Substitutions in a minibinder for a Myxococcota redoxin domain-containing protein

The target is a redoxin domain-containing protein from Myxococcota.

Target sequence: MSPDVQLDSTAGRRIRLSDHRGQVLVLFYEAKGHNQTNEGLKSECAKLVEQGALGGRFDVLGVADLKGLGFGPVKAVVKRAVTAVAKGYGVSIAMDFTGALQDRLGLEGGTSTVAVLDPSGELVFQRSGALDAHDIERFYTIVGGCLGRPDFALPTAA

Starting binder: DSKKTIEAYLSILEFMIYNFVGFKERARRNPDDKKIQKRARKFLEYFDKEFVEALYKLFKELKKELKDQ

The predicted pose of the binder on its target:
Amino acid sequence: MSPDVQLDSTAGRRIRLSDHRGQVLVLFYEAKGHNQTNEGLKSECAKLVEQGALGGRFDVLGVADLKGLGFGPVKAVVKRAVTAVAKGYGVSIAMDFTGALQDRLGLEGGTSTVAVLDPSGELVFQRSGALDAHDIERFYTIVGGCLGRPDFALPTAA
Amino acid sequence: DSKKTIEAYLSILEFMIYNFVGFKERARRNPDDKKIQKRARKFLEYFDKEFVEALYKLFKELKKELKDQ
Repeated sequence: MSPDVQLDSTAGRRIRLSDHRGQVLVLFYEAKGHNQTNEGLKSECAKLVEQGALGGRFDVLGVADLKGLGFGPVKAVVKRAVTAVAKGYGVSIAMDFTGALQDRLGLEGGTSTVAVLDPSGELVFQRSGALDAHDIERFYTIVGGCLGRPDFALPTAA
Repeated sequence: DSKKTIEAYLSILEFMIYNFVGFKERARRNPDDKKIQKRARKFLEYFDKEFVEALYKLFKELKKELKDQ
């Protein structure tokens, strides 16, 4: 069993990957200049969490890919900048300065990566770049399967 | 490493300009959303009053180090 991943967040709270066991977890792992690539999907997932219909079985985690930026005075400036962006979206963002989450899950860095972990913490979906309609359909199919909801719907107006 | 440091500073600037543009577009598309409008204004204020100064100080210190070599 690999060590747990812990990341500081923009809200000052540490985020542990193991705290999400028992949930379907959607990760938005995003490098600089890529945090708007999948904005539509992020917004839809955030609505599902906010509605609460899934009883905490479904959650979303935004993670900033900051690999290589955790040194000297650079780190503090980056943390404040990412915090300002998080506040601009009204969210909390976990910050990965070392690539620990990338390495643990085998995620593509330097881009926008959408990933899904099942309740056991296993990676069951990964796509990088802007997801097309087929990617989004497959995303919802996999999430629905993990939730035992095979009719887990795409938003009708999507 | 001076090159690595310069690249990091430019990367941070690019990131913030990218998000500045993104927040302007988000505000334009959501003119009646008070939360979006307020948050966009707060981001612009941070960018103008804090971020630029922090970055300028870092570049100023780096320029001194390069001259001393």

All structures and binding outcomes here are computer predictions, not measurements.

The first mutant is Y18->H, in the binder's first helix. Y18 lies against target loop residues G33 and Q36 and hydrogen-bonds to their backbone. The mutant is predicted to bind much worse than its parent, the starting design. Histidine touches only G33 and loses the hydrogen bonds, probably because it is too short to reach the same backbone atoms.

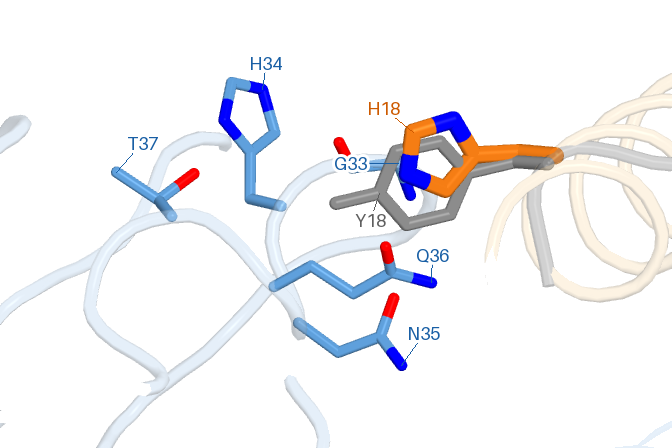
Y18->H beside target G33 to T37, with the old side chain gray, the new one orange and target residues blue. Throughout, dashed lines are the polar contacts of just the one model drawn; the description keeps to bonds found in a majority of the models.

Further along that helix, R26->V replaces an arginine that forms a salt bridge with target E39 and rests on Y89. Predicted binding is far worse. Valine makes no lasting contact with the target, which suggests that the position needs arginine's reach, its charge or both.

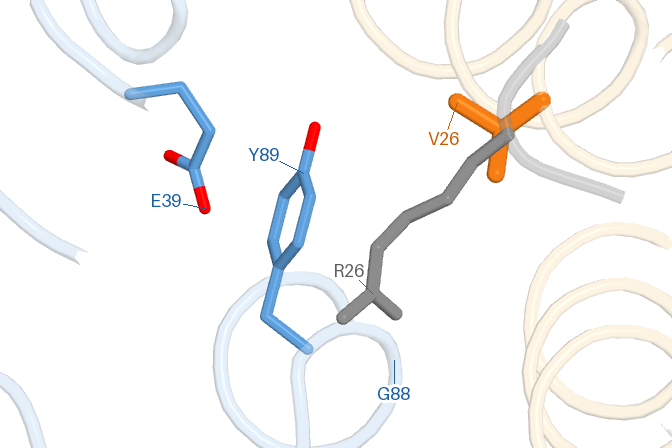
R26->V with target E39, G88 and Y89.

In the binder's second helix, R39 lies over target G88 and G90. The mutant R39->T is predicted to bind worse. Threonine keeps G88 and hydrogen-bonds to its backbone, but no longer reaches G90. A new hydrogen bond need not be a net gain, since polar groups give up water to form it.

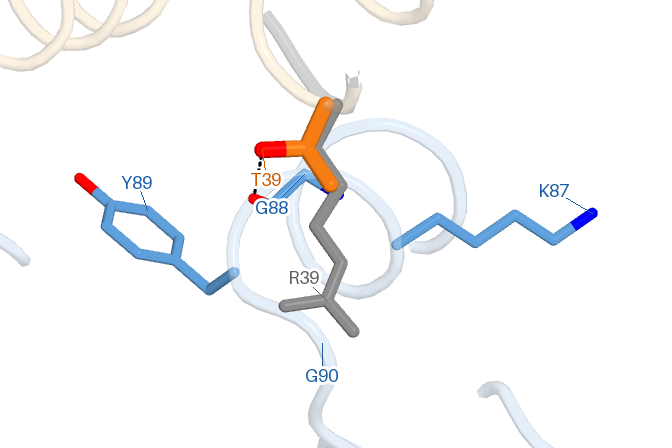
R39->T with target K87 to G90.

A8->F enlarges a first-helix residue that sits against target F71 and V74. This mutant is predicted to bind much worse. The model cannot place it on the target with confidence, so its contacts are uncertain. Plausibly, the snug space around alanine has no room for a ring.

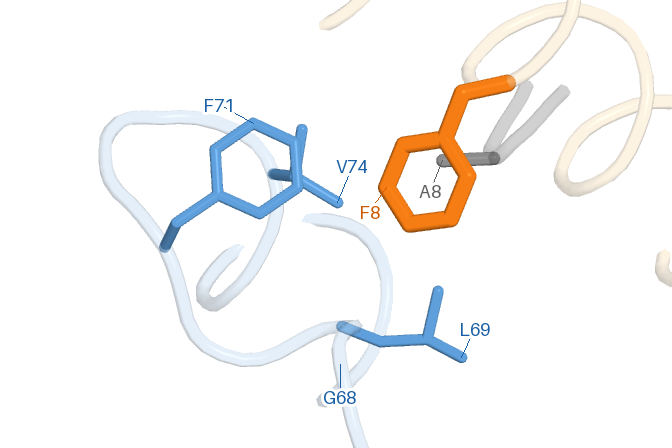
A8->F with target L69, F71 and V74.

Y46->E and K57->L come together in the second helix. Y46 contacts target R80 and A84, while K57 has no steady partner. The pair is predicted to bind better and becomes the parent. E46 keeps A84 and forms a salt bridge with target K87, and L57 grazes V77. An acid should suit a surface bearing K87 and R80, but neither substitution is tested alone, so the credit cannot be divided.

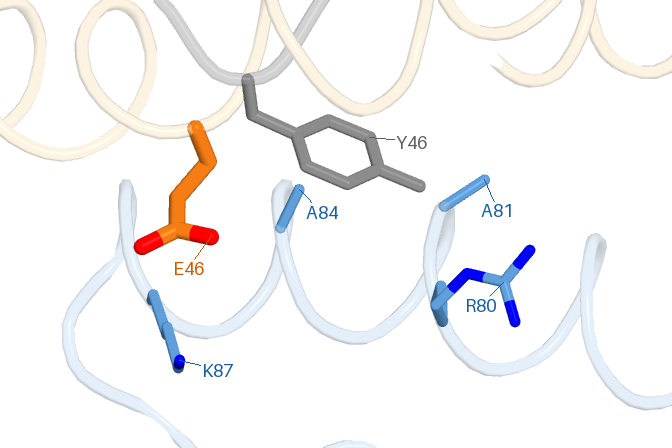
Y46->E with target R80, A84 and K87.

A turn away, K42->I changes a lysine that only brushes target K87 and G88. The mutant is predicted to bind better, and I42 is carried forward. Isoleucine settles against K87. A lysine's stem is hydrocarbon, so a nonpolar neighbor can probably pack along it, and the change also removes a positive charge from beside another.

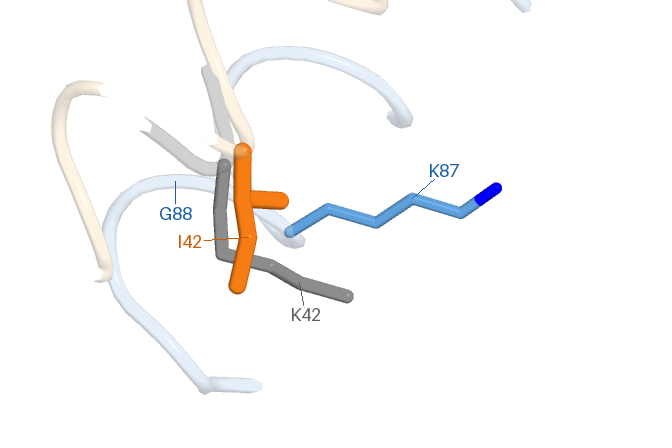
K42->I with target K87 and G88.

The next mutant combines S11->T with Y18->E. S11 skims target K32, while Y18 in this parent covers G33, H34 and Q36 and hydrogen-bonds to the backbone of G33, N35 and Q36. It is predicted to bind worse. T11 packs against K32, and binder E18 and E14 both form salt bridges to that lysine. These gains apparently do not repay the loss of tyrosine's hold on the loop, though the two substitutions are not separated.

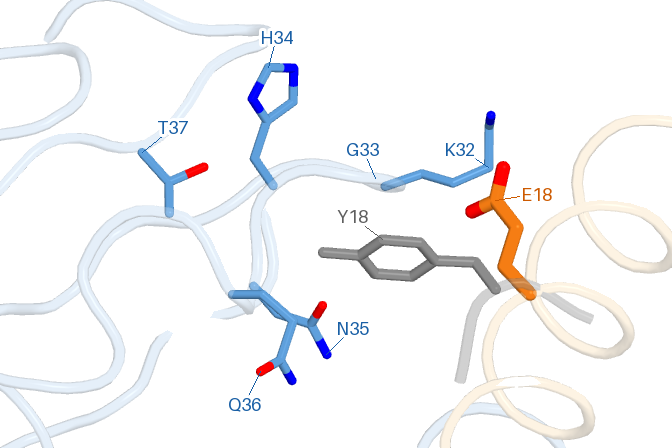
Y18->E with target K32 to T37.

F47->M alters a second-helix residue with no consistent target contact. Predicted binding is essentially unchanged, and the parent keeps F47. Methionine reaches target A81 and A84, while binder R26 loses hydrogen bonds to Q36 and Y89. The gains and losses may simply cancel.

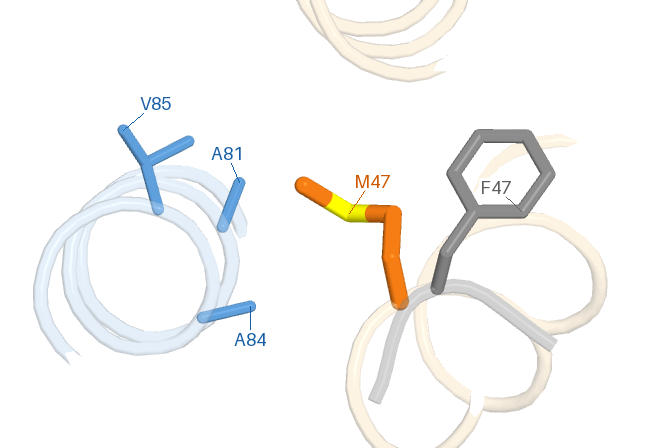
F47->M with target A81, A84 and V85.

F47->M is then paired with Y9->L, in the first helix, where the tyrosine rests on target V74 and V77. This combination is predicted to bind worse. L9 falls out of contact, and M47 only grazes A84. Since F47->M alone is neutral on the same parent, Y9->L is the likely cause: leucine is hydrophobic, but seems too short to reach the valines.

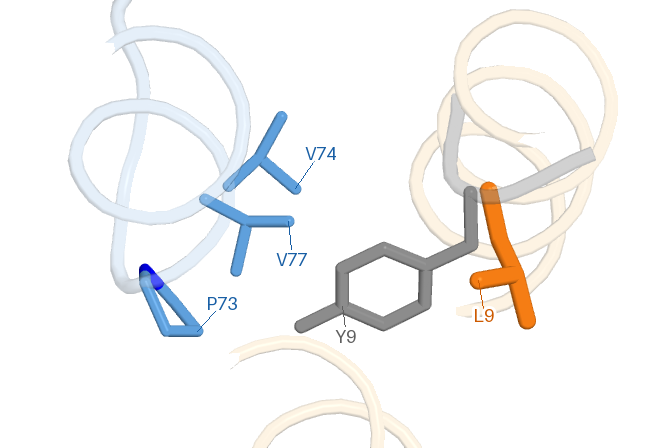
Y9->L with target P73, V74 and V77.

A8->G and N19->Q both fall in the first helix. A8 touches target F71 and V74, and N19 hydrogen-bonds to N35 and packs against V85. The mutant is predicted to bind worse. Q19 keeps both contacts, but G8 only brushes L69 and V74, and binder I12 and F15 lose some packing. Glycine removes a methyl group and tends to destabilize helices, which may explain the result, although the longer glutamine could also contribute.

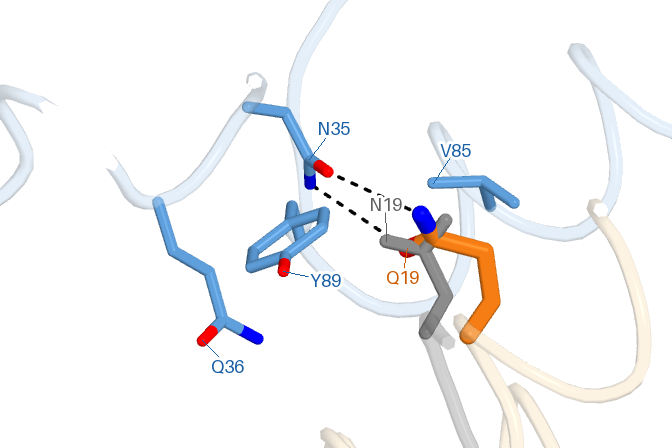
N19->Q with target N35, Q36, V85 and Y89.

In the second helix, A54->F replaces an alanine that scarcely reaches target V77. The mutant is predicted to bind better and takes over as parent. The ring spreads across V77, R80 and A81, probably covering nonpolar surface that alanine leaves open. The same substitution at position 8 meets an alanine that is already closely packed, so available room likely makes the difference.

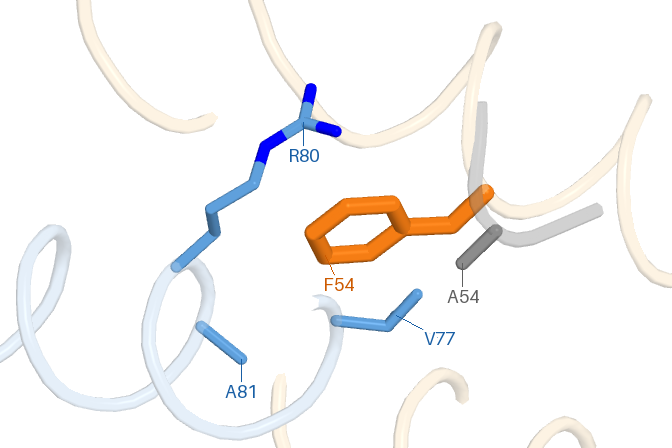
A54->F with target V77, R80 and A81.

M16->Y and N19->T are made together. M16 lies on target A81, and N19 contacts N35 and V85. Predicted binding is much worse. Y16 still touches A81 and T19 still touches V85, but the hydrogen bond to N35 disappears, and neighboring binder Y18 loses part of its hold on the loop. The amide may help keep that network in place, though the bulk of Y16 cannot be ruled out as a cause.

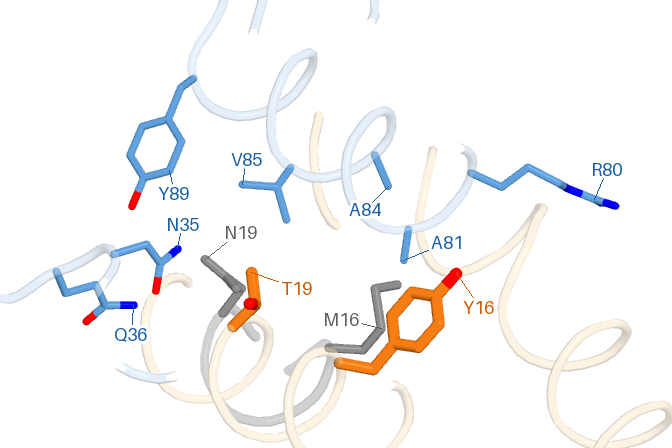
M16->Y and N19->T with target N35, Q36, A81 and V85.

I42->E changes the isoleucine that now packs against target K87 and G88. This mutant is predicted to bind worse. Despite its opposite charge, glutamate only skims K87 and forms no salt bridge. With isoleucine favored over both lysine and glutamate, nonpolar packing seems to matter more here than charge.

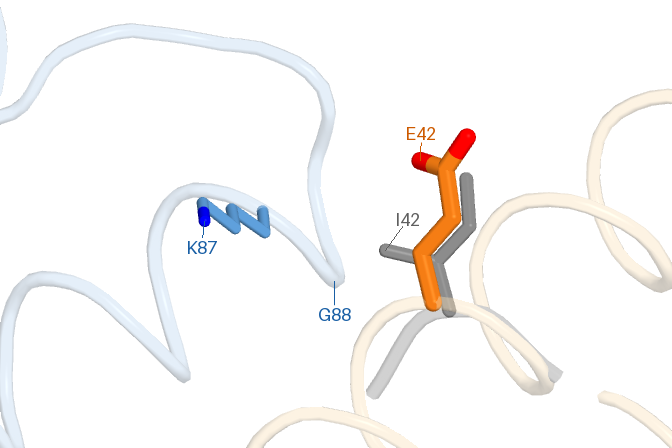
I42->E with target K87 and G88.

I12->V and F54->G shrink a residue in each helix. I12 contacts target V77 and V78, and F54 covers V77, R80 and A81. The pair is predicted to bind far worse. V12 retains its partners, whereas G54 loses touch with the target. Removing the ring is a plausible cause, consistent with A54->F, but valine's share is unknown.

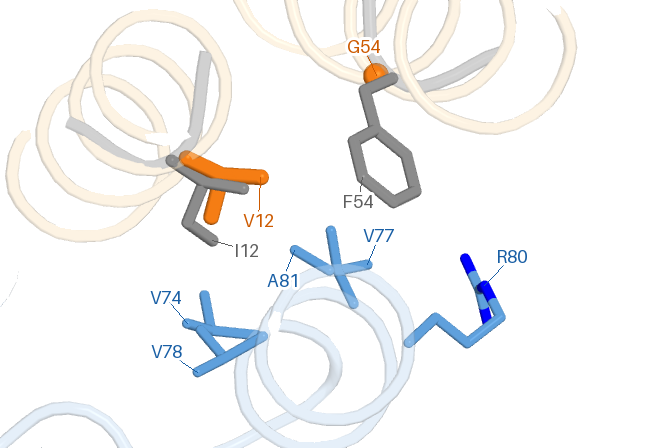
I12->V and F54->G with target V77, V78, R80 and A81.

F43->A removes a second-helix ring that sits on target A84 and V85. The mutant is predicted to bind much worse. Alanine leaves both residues and merely grazes G88, and binder Y18 and R26 lose contacts too. The ring probably fills a central hydrophobic space and steadies the surrounding interface.

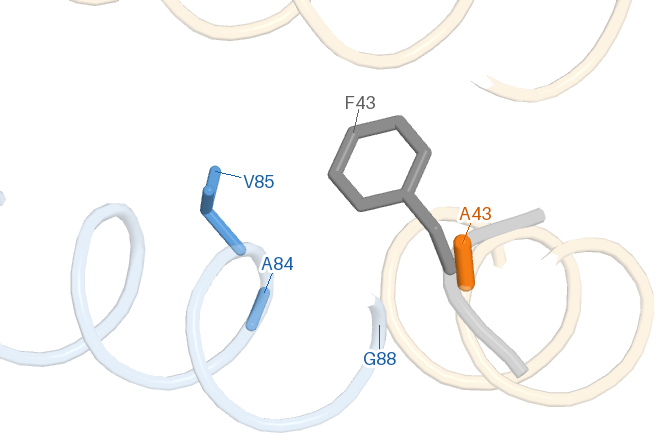
F43->A with target A84, V85 and G88.

R26->D reverses the charge of a binder residue that now hydrogen-bonds to target Q36 and Y89, packs against E39 and Y89, and forms a salt bridge with E39. It is predicted to bind worse. Aspartate, like valine, finds no stable partner. Since a neutral replacement also fares poorly, the lost arginine contacts are a likelier explanation than repulsion from E39 alone.

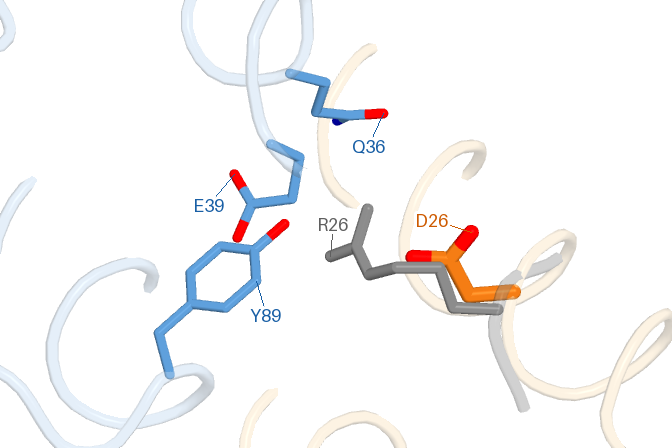
R26->D with target Q36, E39 and Y89.

Y18->E returns alongside R39->A. Binder Y18 holds the target loop from G33 to Q36, and binder R39 rests on G88. The mutant is predicted to bind worse. E18 only brushes G33 and Q36, and A39 hardly reaches G88. The result cannot be assigned to either substitution, but it agrees with the earlier losses at both positions.

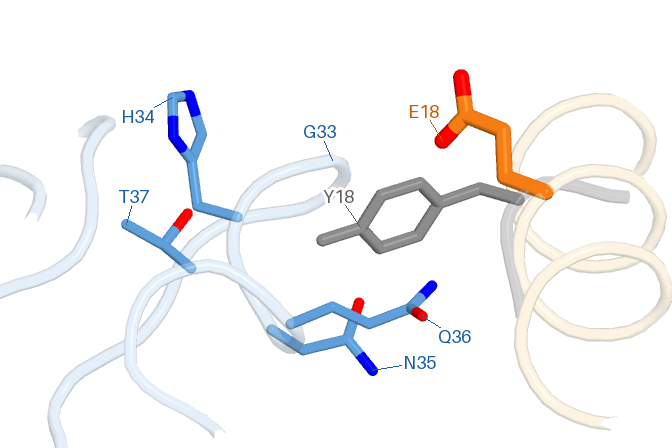
Y18->E with target G33 to T37.

K35->R changes a second-helix lysine that forms a salt bridge with the target's E50. The mutant is predicted to bind about as well as the parent, which keeps K35. Arginine makes the same bridge, so either positive side chain appears to serve.

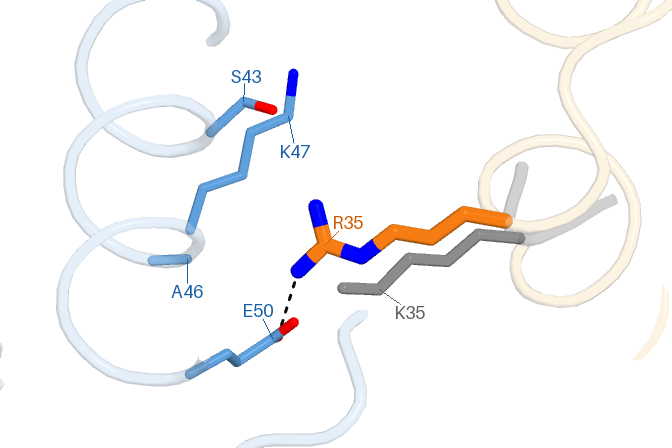
K35->R with target S43, A46, K47 and E50.

The best design is therefore the parent carrying K42->I, Y46->E, A54->F and K57->L. It is predicted to bind much better than the starting design, and its interface is modelled with confidence.

Final binder: DSKKTIEAYLSILEFMIYNFVGFKERARRNPDDKKIQKRARIFLEEFDKEFVEFLYLLFKELKKELKDQ

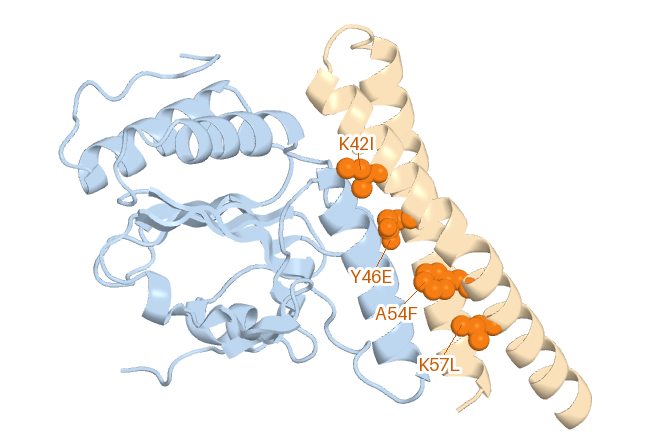
The final complex, with the target pale blue, the binder pale orange and the side chains that differ from the start as orange spheres.

The predictions favor a binder that covers the target's nonpolar helical face, from V74 to V85, with side chains sized to the space. Binder F43 over A84 and V85 and F54 over V77, R80 and A81 have the clearest support, and Y9 probably needs its length to reach V74 and V77. Binder I12, F15 and M16 also lie on this face, though none is tested alone. Position 8 appears to suit alanine, with no room for a ring.

Around that face, the predictions favor Y18 against the backbone of the target's G33 to Q36 loop, probably supported by N19 bonding to N35, and the long, positive R26 reaching target E39 and Y89. Binder R39 is preferred over G88. Target K87 is best met by nonpolar I42, with E46, introduced together with L57, supplying a salt bridge. Binder position 35 accepts lysine or arginine opposite target E50. The changes to avoid are shrinking the aromatic anchors, shortening R26, crowding position 8, and trading close packing for a charge merely because an opposite charge lies nearby.